Researcher: Let's start with the surface this nanobody covers on TonB, the bacterial protein that passes energy to outer-membrane transporters. What is it like?

Modeller: It is mostly one helix and a nearby loop, rich in lysine and arginine but with greasy and aromatic patches between the charges. A binder here has to serve both characters. Everything we discuss, poses and rankings alike, comes from computation; no experiment stands behind it.

Researcher: Here are the two chains, each numbered from its first residue.
Target (TonB): AQQAAQASAPAAPTARRGAADGLDVSAPPGASRNYAAKVRSWLYAHKIYPRRARMRHEEGRVQVRFVIDRAGVLIEGVIIQGSGNGALDEEAAAMMRRASPFPKAPGDVPGERIEFVAPIEFILPV
Starting binder: QVQLQESGGGVVGPGGSLRLACAFSGRTSSIDILAWFRQTPGEERDFVAAILWDGDRTSYGDFVEGRFTITRDNAKNTVNLQMNFLKPEDTADYYCAAVFYLDTDEFYFYWGQGTQVTVSS

Predicted starting complex, target first:
């Protein structure tokens, strides 16, 4: 946990981890950065470190791709690069489902379906 | 930038209710998500509930099963977690979190200090 932060000023590592590009397979590239950030923040807030993986000090990174409709409902979520650890990969899939529905697409974000690619990092504090 | 302080924890019997509150202050204009997590000894923090700053969406962990409600009170700068029908397995430290991003496409988590909830038979 980030107890040392005590809800104080942000740390640079957290900032880097959250960046994401939202892509709409049915709309022009360049979906709003505000919306993309909101969607990724929402997703990451739903992450749970699997207990068995934590007990075994297993870390990893899973690259996911997901598609939502304008109401934020998850249409498709897939792992495009697994971590090599089944529990971590399983959680990455579960957190996408758990986060649905995502924030609604605002009017200035075009398209009927909006695609995102995001890294999911499972890192334990030292 | 943002300070979070939880309150409302305590000891309650099974089936009881508690209302947790999280007061936030400081630079709140960019907050995107407010959330509650919980942590039991020897485990990672589990997701409990989240609410978008504008109230558009709420979300709950599967174990909540309709028993908890997250709400936001803009006038008081608080986010609350109403917890009903508490079970012994709900015993944990409960943490409030605020998530926001800067115009540079980065985001941050800010955490409170936690408040203990104990459900004892």
């Amino acid at each position: 946990a980030q107890q040392a932060a005590q809800a104080s000023a942000p740390a640079a590592p957290t900032a880097r981890r959250g960046a994401a590009d939202g892509l709409d397979v049915s709309a022009p590239p360049g979906a709003s950065r505000n919306y993309a950030a909101k969607v990724r923040s929402w997703l990451y807030a739903h992450k749970i470190y699997p207990r068995r993986a934590r007990m075994r000090h297993e870390e990893g990174r899973v690259q996911v791709r997901f598609v939502i409709d304008r109401a934020g409902v998850l249409i498709e979520g897939v792992i495009i690069q697994g971590s090599g650890n089944g529990a971590l990969d399983e959680e990455a899939a579960a957190m996408m489902r758990r986060a649905s529905p995502f924030p609604k697409a605002p009017g200035d974000v075009p398209g009927e379906r909006i695609e995102f690619v995001a890294p999911i990092e499972f890192i334990l504090p030292v | 930038q943002v300070q979070l302080q939880e309150s409302g924890g305590g000891v309650v019997g099974p089936g009881g209710s508690l209302r947790l509150a999280c007061a936030f202050s400081g630079r709140t204009s960019s907050i995107d998500i407010l959330a509650w997590f919980r942590q039991t000894p020897g485990e990672e923090r589990d997701f409990v509930a989240a609410i978008l700053w504008d109230g558009d969406r709420t979300s709950y962990g599967d174990f909540v099963e309709g028993r908890f409600t997250i709400t936001r009170d803009n006038a008081k700068n608080t986010v609350n977690l109403q917890m009903n029908f508490l079970k012994p397995e709900d015993t944990a430290d409960y943490y409030c979190a605020a998530v926001f991003y800067l115009d540079t496409d980065e985001f941050y988590f800010y955490w409170g200090q936690g408040t203990q909830v104990t459900v004892s038979s």

Modeller: On the target, the helix includes Lys38, Ser41, Trp42, Ala45 and His46, and the loop runs from Pro101 to Lys104. The binder's CDR2 lies across Trp42 towards that loop, while CDR3 follows the helix. The starting binder is our first current lead.

Researcher: Take CDR2 first. If Ser59Ala were made, would you call the result a stronger or weaker binder?

Modeller: Weaker, by prediction, so the start remains the current lead. Binder Ser59 rests against target Trp42 and His46 and hydrogen-bonds to His46. Alanine cannot make that side-chain bond, which is a likely reason for the drop. The variant's pose is too uncertain to read new contacts.

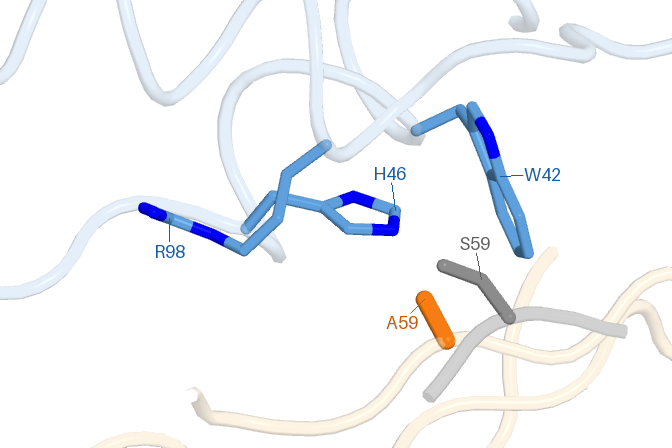
Binder Ser59Ala near target Trp42, His46 and Arg98, with the old side chain gray, the new one orange and the target's residues blue. The close-ups each come from a single predicted structure, whose polar contacts are dashed; the discussion ignores those that don't recur across predictions.

Researcher: In CDR3, is Tyr101Asp deleterious to binding of the target?

Modeller: No, it is predicted to be advantageous, and it becomes the current lead. Both tyrosine and aspartate touch target Ala37. The pose shifts: binder Phe107 gains Arg40, Asp56 loses its packing against Lys104, and binder Arg57 no longer sits close to the like-charged Lys104. A negative charge plausibly suits this basic surface.

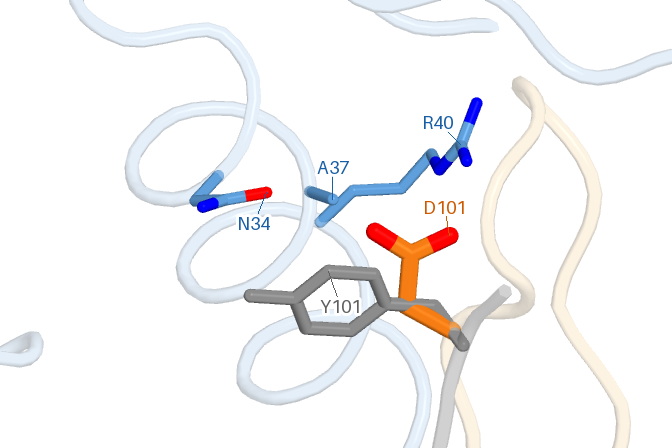
Binder Tyr101Asp near target Asn34, Ala37 and Arg40.

Researcher: Next, a pair: Arg57Lys in CDR2 with Phe107Trp in CDR3. Assuming that variant were built, would it beat the current lead?

Modeller: Probably not; it is predicted to fall short, and the lead stands. Arg57 touches target Trp42 and Pro101, and its side chain hydrogen-bonds to the backbone of Ala71 and Phe102. Phe107 lies on Arg40 and Tyr44. The new pose is unreliable, so the contacts can't say which replacement does the harm.

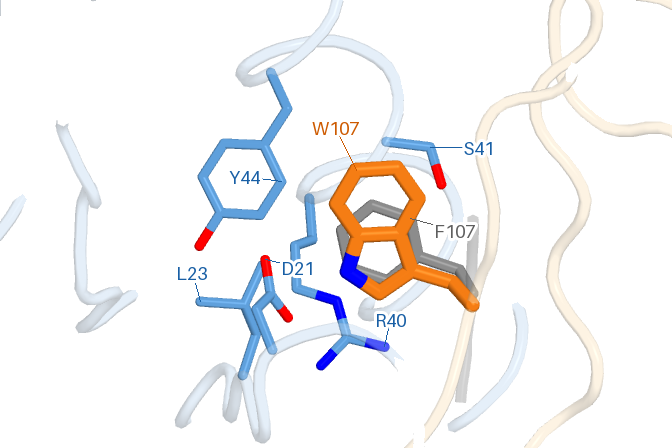
Binder Phe107Trp, laid onto the earlier design's pose, near target Arg40, Ser41 and Tyr44.

Researcher: Another CDR3 pair, Phe100Val/Phe109Gln. Does this variant bind more tightly than the current lead?

Modeller: Yes, tighter binding is predicted, and both replacements are carried forward. Residue 100 has no steady target contact before or after. Phe109 leans on target Ala45, but Gln109 has no steady partner. As the pose shifts, Phe107 trades Arg40 for Ala45, Arg57 gains Phe102 but again nears Lys104, and Asp101 leaves Ala37. These mixed changes don't explain the gain, or divide it between the two.

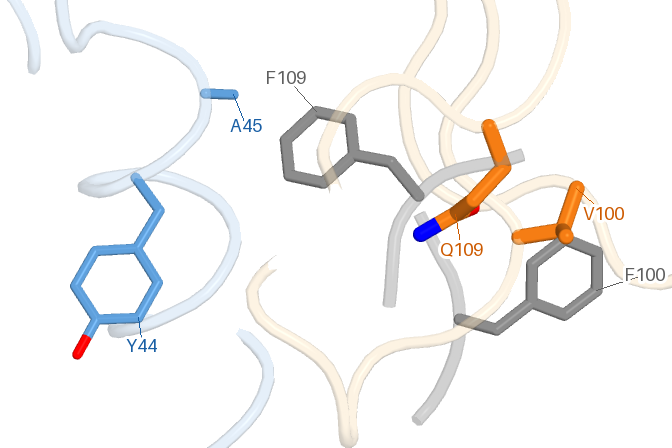
Binder Phe100Val/Phe109Gln near target Tyr44 and Ala45.

Researcher: Back to CDR2. If Leu52Ser were made, would the binder be stronger or weaker?

Modeller: Weaker, according to the model, so it is not kept. Leu52 spans target Lys38, Trp42 and Pro103; Ser52 keeps only Trp42. The salt bridge between binder Asp54 and target Lys38 also disappears. Serine is smaller and more polar, so it probably gives up useful greasy contact.

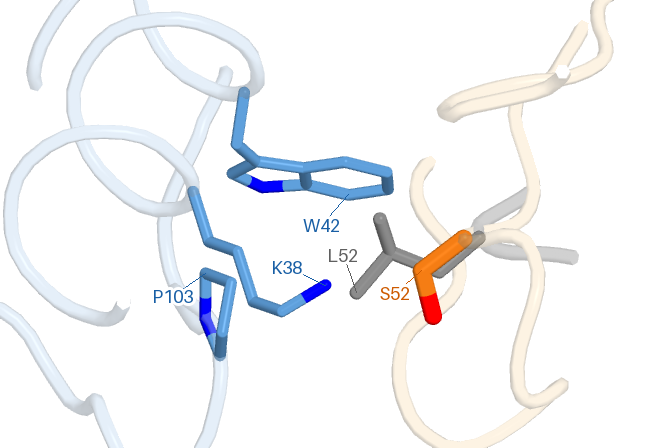
Binder Leu52Ser near target Lys38, Trp42 and Pro103.

Researcher: What about aspartate there, together with a CDR1 change: is Asp32Asn/Leu52Asp deleterious?

Modeller: Yes, deleterious by prediction, and the current lead is unchanged. Asp52 retains Trp42 but loses Lys38 and Pro103, while the faint contact of binder Asp32 with target Ser41 vanishes in Asn32. A short, charged side chain is presumably a poor substitute for leucine, though the pair leaves the blame shared.

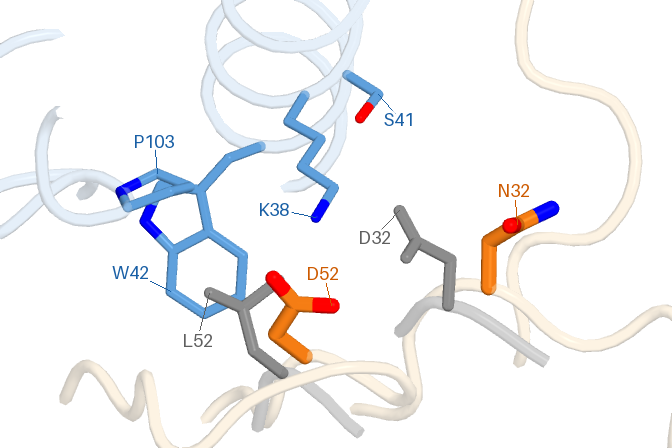
Binder Asp32Asn/Leu52Asp near target Lys38, Ser41, Trp42 and Pro103.

Researcher: Next door in CDR2, Ile51Val. Would it beat the current lead?

Modeller: Probably not; the two are predicted to be even, and the lead stays as it is. Isoleucine and valine each make only slight contact with target Trp42. They are similar greasy side chains, so little is likely to change.

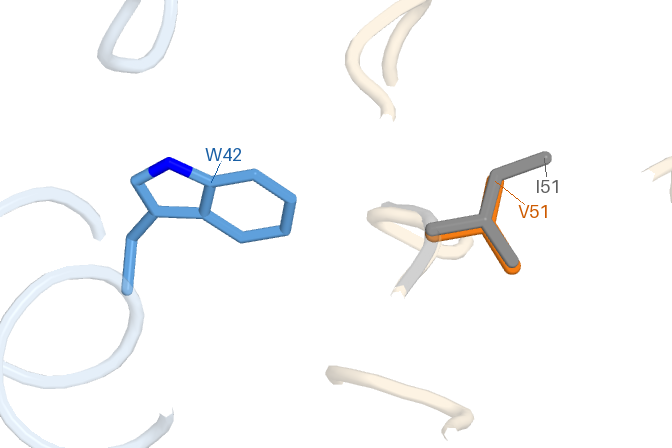
Binder Ile51Val near target Trp42.

Researcher: And a bulkier, aromatic choice at the same place, Ile51Phe: does that bind more tightly?

Modeller: No, predicted binding is essentially unchanged, so it isn't adopted. The pose moves, yet Phe51 still only grazes Trp42. This position seems too marginal to the interface for side-chain size to matter much.

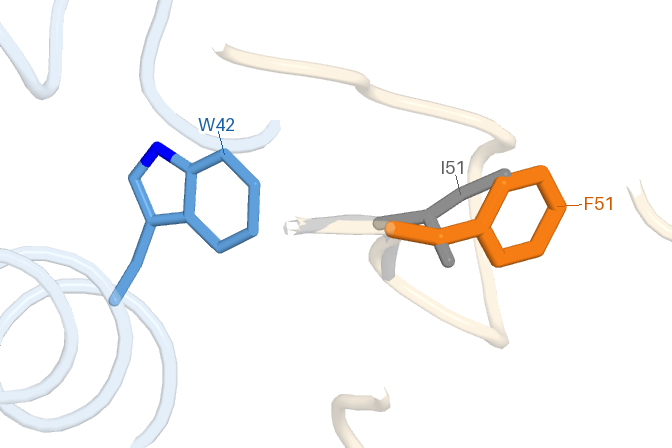
Binder Ile51Phe near target Trp42.

Researcher: Returning to position 52, would Leu52Arg give a stronger or weaker binder?

Modeller: Far weaker, the predictions say, and the lead holds. Leucine's contacts with Lys38, Trp42 and Pro103 are at stake, and the arginine pose is too uncertain to show what replaces them. Adding positive charge beside target lysines is a plausible cause.

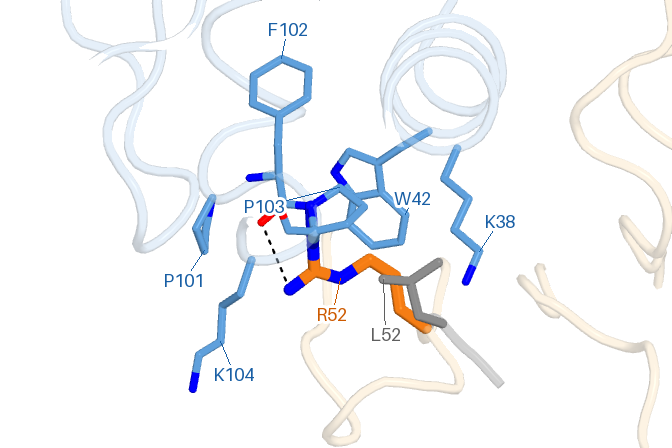
Binder Leu52Arg near target Lys38, Trp42, Pro103 and Lys104.

Researcher: Asp54 is also in CDR2. Is Asp54Tyr deleterious?

Modeller: No, it is predicted to be neutral, and the current lead keeps its aspartate. Asp54 forms a salt bridge with target Lys38; Tyr54 merely brushes that lysine. The salt bridge therefore appears to add little overall.

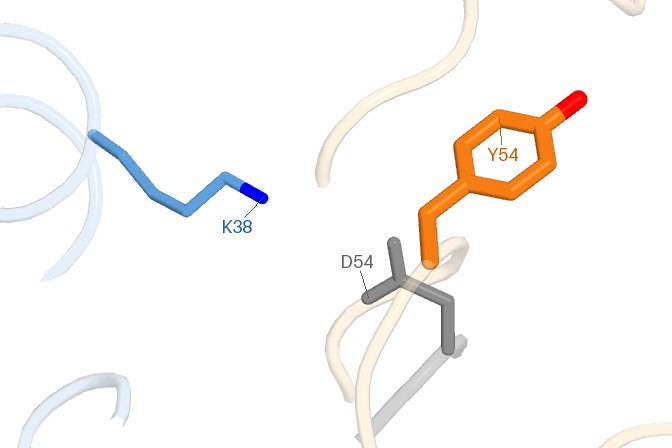
Binder Asp54Tyr near target Lys38.

Researcher: Now Ile33Val in CDR1 with Arg57Gln in CDR2. Would the double variant beat the current lead?

Modeller: Most likely, yes; it is predicted to be better and becomes the new lead. Val33 keeps isoleucine's contacts with target Ser41, Trp42 and Ala45. Gln57 stays on Trp42, Phe102 and Pro103, and its side chain hydrogen-bonds to the backbone of Pro101, replacing arginine's bonds to the backbone of Ala71 and Phe102. Contacts shift elsewhere too: Asp32 gains Ser41, Phe37 gains Ile48 and Glu44 gains Pro50, while the Asp54 salt bridge and two CDR3 contacts with Ala45 are lost. Removing arginine's positive charge from beside Lys104 may help, but the pair can't be separated.

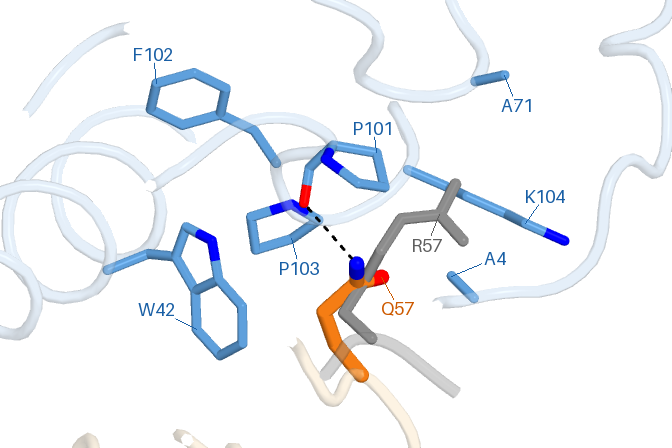
Binder Arg57Gln near target Trp42, Pro101, Phe102, Pro103 and Lys104.

Researcher: Against this lead, does Leu52Arg/Phe107Lys, one replacement in CDR2 and one in CDR3, bind more tightly?

Modeller: No; binding is predicted to be far weaker, and neither is kept. Arg52 holds Lys38 and Trp42, with a side-chain hydrogen bond to the backbone of Lys38, but loses Pro103. Phe107 covers target Ala37, Arg40, Ser41 and Tyr44; Lys107 reaches only Tyr44 and Lys47, where like charges meet. Binder residues 32, 33 and 99 also leave Ser41. Extra positive charge probably hurts here. Leu52Arg was already far weaker in its own round, so the lysine's share is unclear.

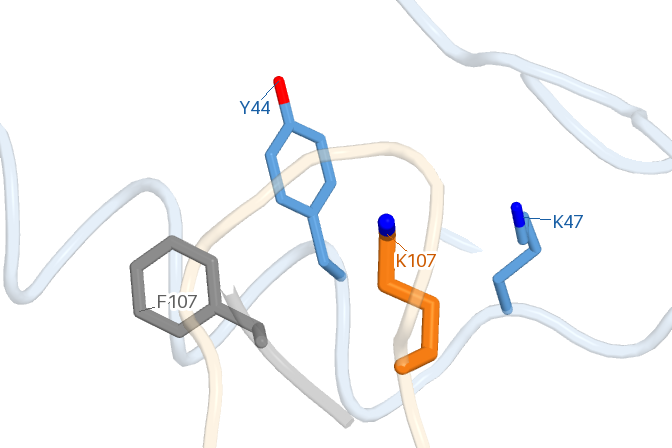
Binder Phe107Lys, with the old binder laid onto the new pose, near target Tyr44 and Lys47.

Researcher: In CDR1, would Val33Tyr make the binder stronger or weaker?

Modeller: Far weaker, in the model's view, so valine stays. Val33 nestles against Ser41, Trp42 and Ala45. Tyrosine is much larger and may not fit that space, but its pose is too unsure to confirm this.

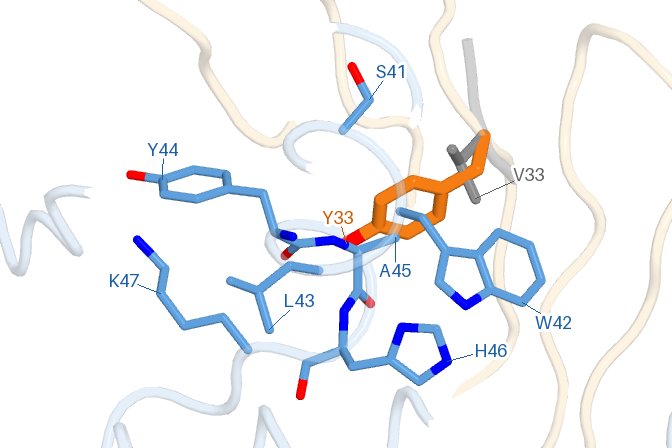
Binder Val33Tyr, laid onto the earlier design's pose, near target Ser41, Trp42 and Ala45.

Researcher: At the CDR2 glutamine, is Gln57Ile deleterious?

Modeller: Yes, strongly so by prediction, and the lead keeps Gln57. Isoleucine still meets Trp42 and Pro103 and adds Pro101, but loses Phe102 and the hydrogen bond to the backbone of Pro101. Its side chain cannot hydrogen-bond, a likely part of the cost. Binder Glu44 also loses Pro50 and its bond to the backbone of Arg51, and Val99 leaves Ser41, although Tyr108 gains Ala45.

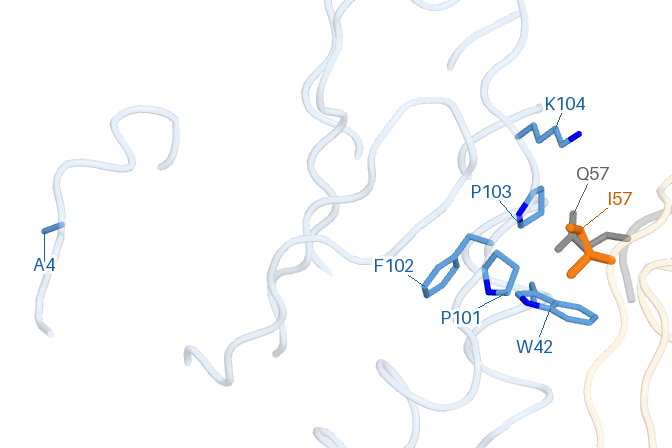
Binder Gln57Ile near target Trp42, Pro101, Phe102 and Pro103.

Researcher: In CDR3, would Gln109Asp beat the current lead?

Modeller: Most likely, yes; it is predicted to be better and takes over as the lead. Yet Gln109 touches Tyr44 and hydrogen-bonds to the backbone of Tyr44 and Lys47, whereas Asp109 has no steady contact in the shifted pose. The contacts don't explain the gain. Negative charge near a basic surface may help at a distance, but that is only an inference.

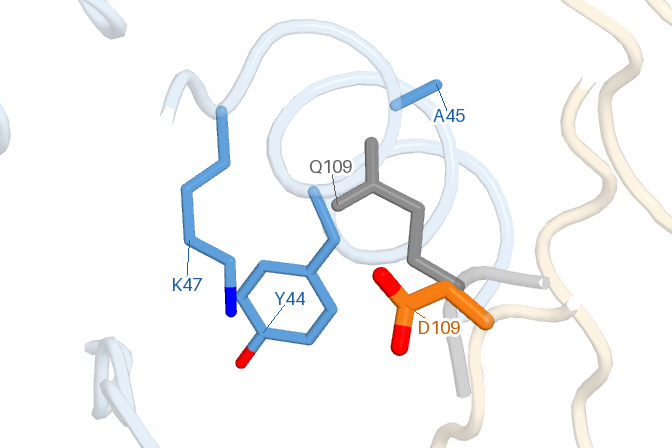
Binder Gln109Asp near target Tyr44, Ala45 and Lys47.

Researcher: Now two larger side chains, Ala50Ile in CDR2 and Val99Leu in CDR3. Does the pair bind more tightly?

Modeller: No; far weaker binding is predicted, and the pair is dropped. Ile50 adds Ala45 and His46 to alanine's contact with Trp42. Leu99, however, loses Tyr44 and only skims Ser41 and Ala45, which Val99 holds firmly. Framework contacts with Ile48, Pro50 and Arg51 go too, though Tyr108 gains Ala45. The added bulk may disturb the fit, but the two effects can't be told apart.

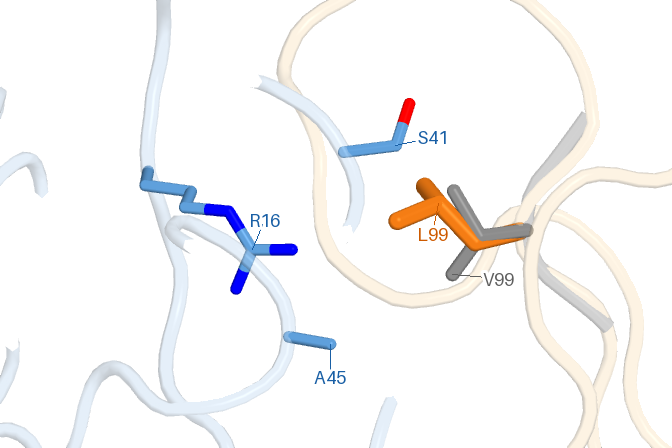
Binder Val99Leu, with the old binder laid onto the new pose, near target Arg16, Ser41 and Ala45.

Researcher: And Thr58Arg in CDR2: stronger or weaker?

Modeller: Neither; it is predicted to be comparable, so threonine stays. Both side chains make only glancing contact with Trp42. Gln57 gains Pro101 and Phe102, without a better ranking. Position 58 is probably too peripheral to matter much.

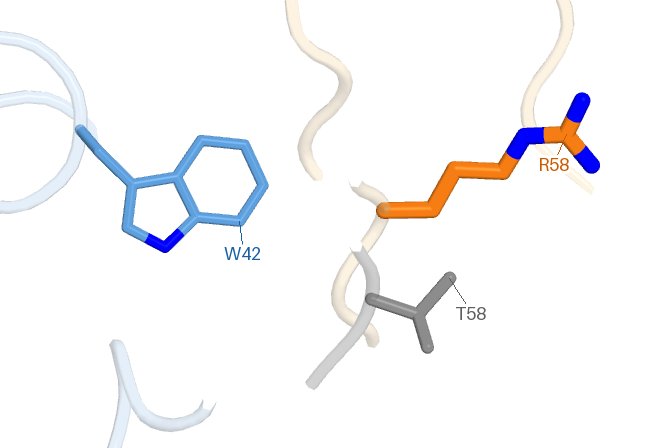
Binder Thr58Arg near target Trp42.

Researcher: Which design is best overall, then?

Modeller: The lead from the Gln109Asp round, predicted to be far better than the start. It carries Ile33Val, Arg57Gln, Phe100Val, Tyr101Asp and Phe109Asp.
Final binder: QVQLQESGGGVVGPGGSLRLACAFSGRTSSIDVLAWFRQTPGEERDFVAAILWDGDQTSYGDFVEGRFTITRDNAKNTVNLQMNFLKPEDTADYYCAAVVDLDTDEFYDYWGQGTQVTVSS

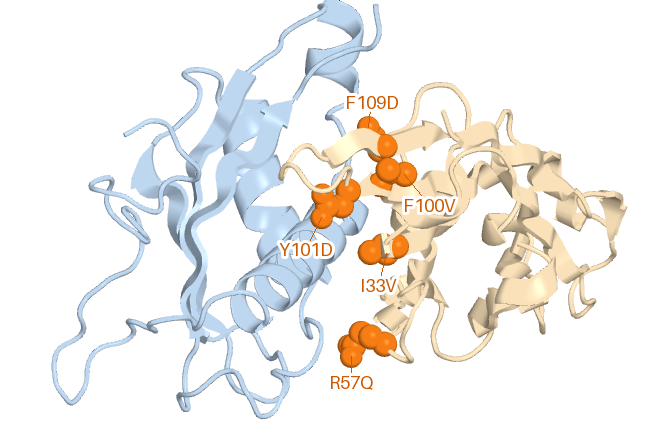
The whole final complex, target pale blue and binder pale orange, with the side chains that differ from the start as orange spheres.

Researcher: So what does this target want from a binder?

Modeller: The predictions favor a greasy centre with polar and acidic surroundings. At binder position 52, keep leucine over Lys38, Trp42 and Pro103: serine and arginine each lower the ranking alone, and aspartate does so in a pair. At 33, a compact aliphatic side chain suits Ser41, Trp42 and Ala45, while tyrosine is strongly disfavored.

Researcher: And the polar positions?

Modeller: Ser59 merits keeping for its bond to His46. At 57, glutamine is favored over isoleucine; its advantage over arginine is less certain, because that change came with Ile33Val. Aspartate is favored at 101 over tyrosine and at 109 over glutamine, consistent with a basic target, though neither gain is explained by direct contacts.

Researcher: What calls for caution?

Modeller: Keep Phe107 on the helix, and Ala50 and Val99 beside it, but hold those lessons loosely, since their replacements were only tried in pairs. Avoid new positive charge at the centre, above all at 52. Positions 51, 54 and 58 tolerate the changes tried, so they offer freedom more than affinity.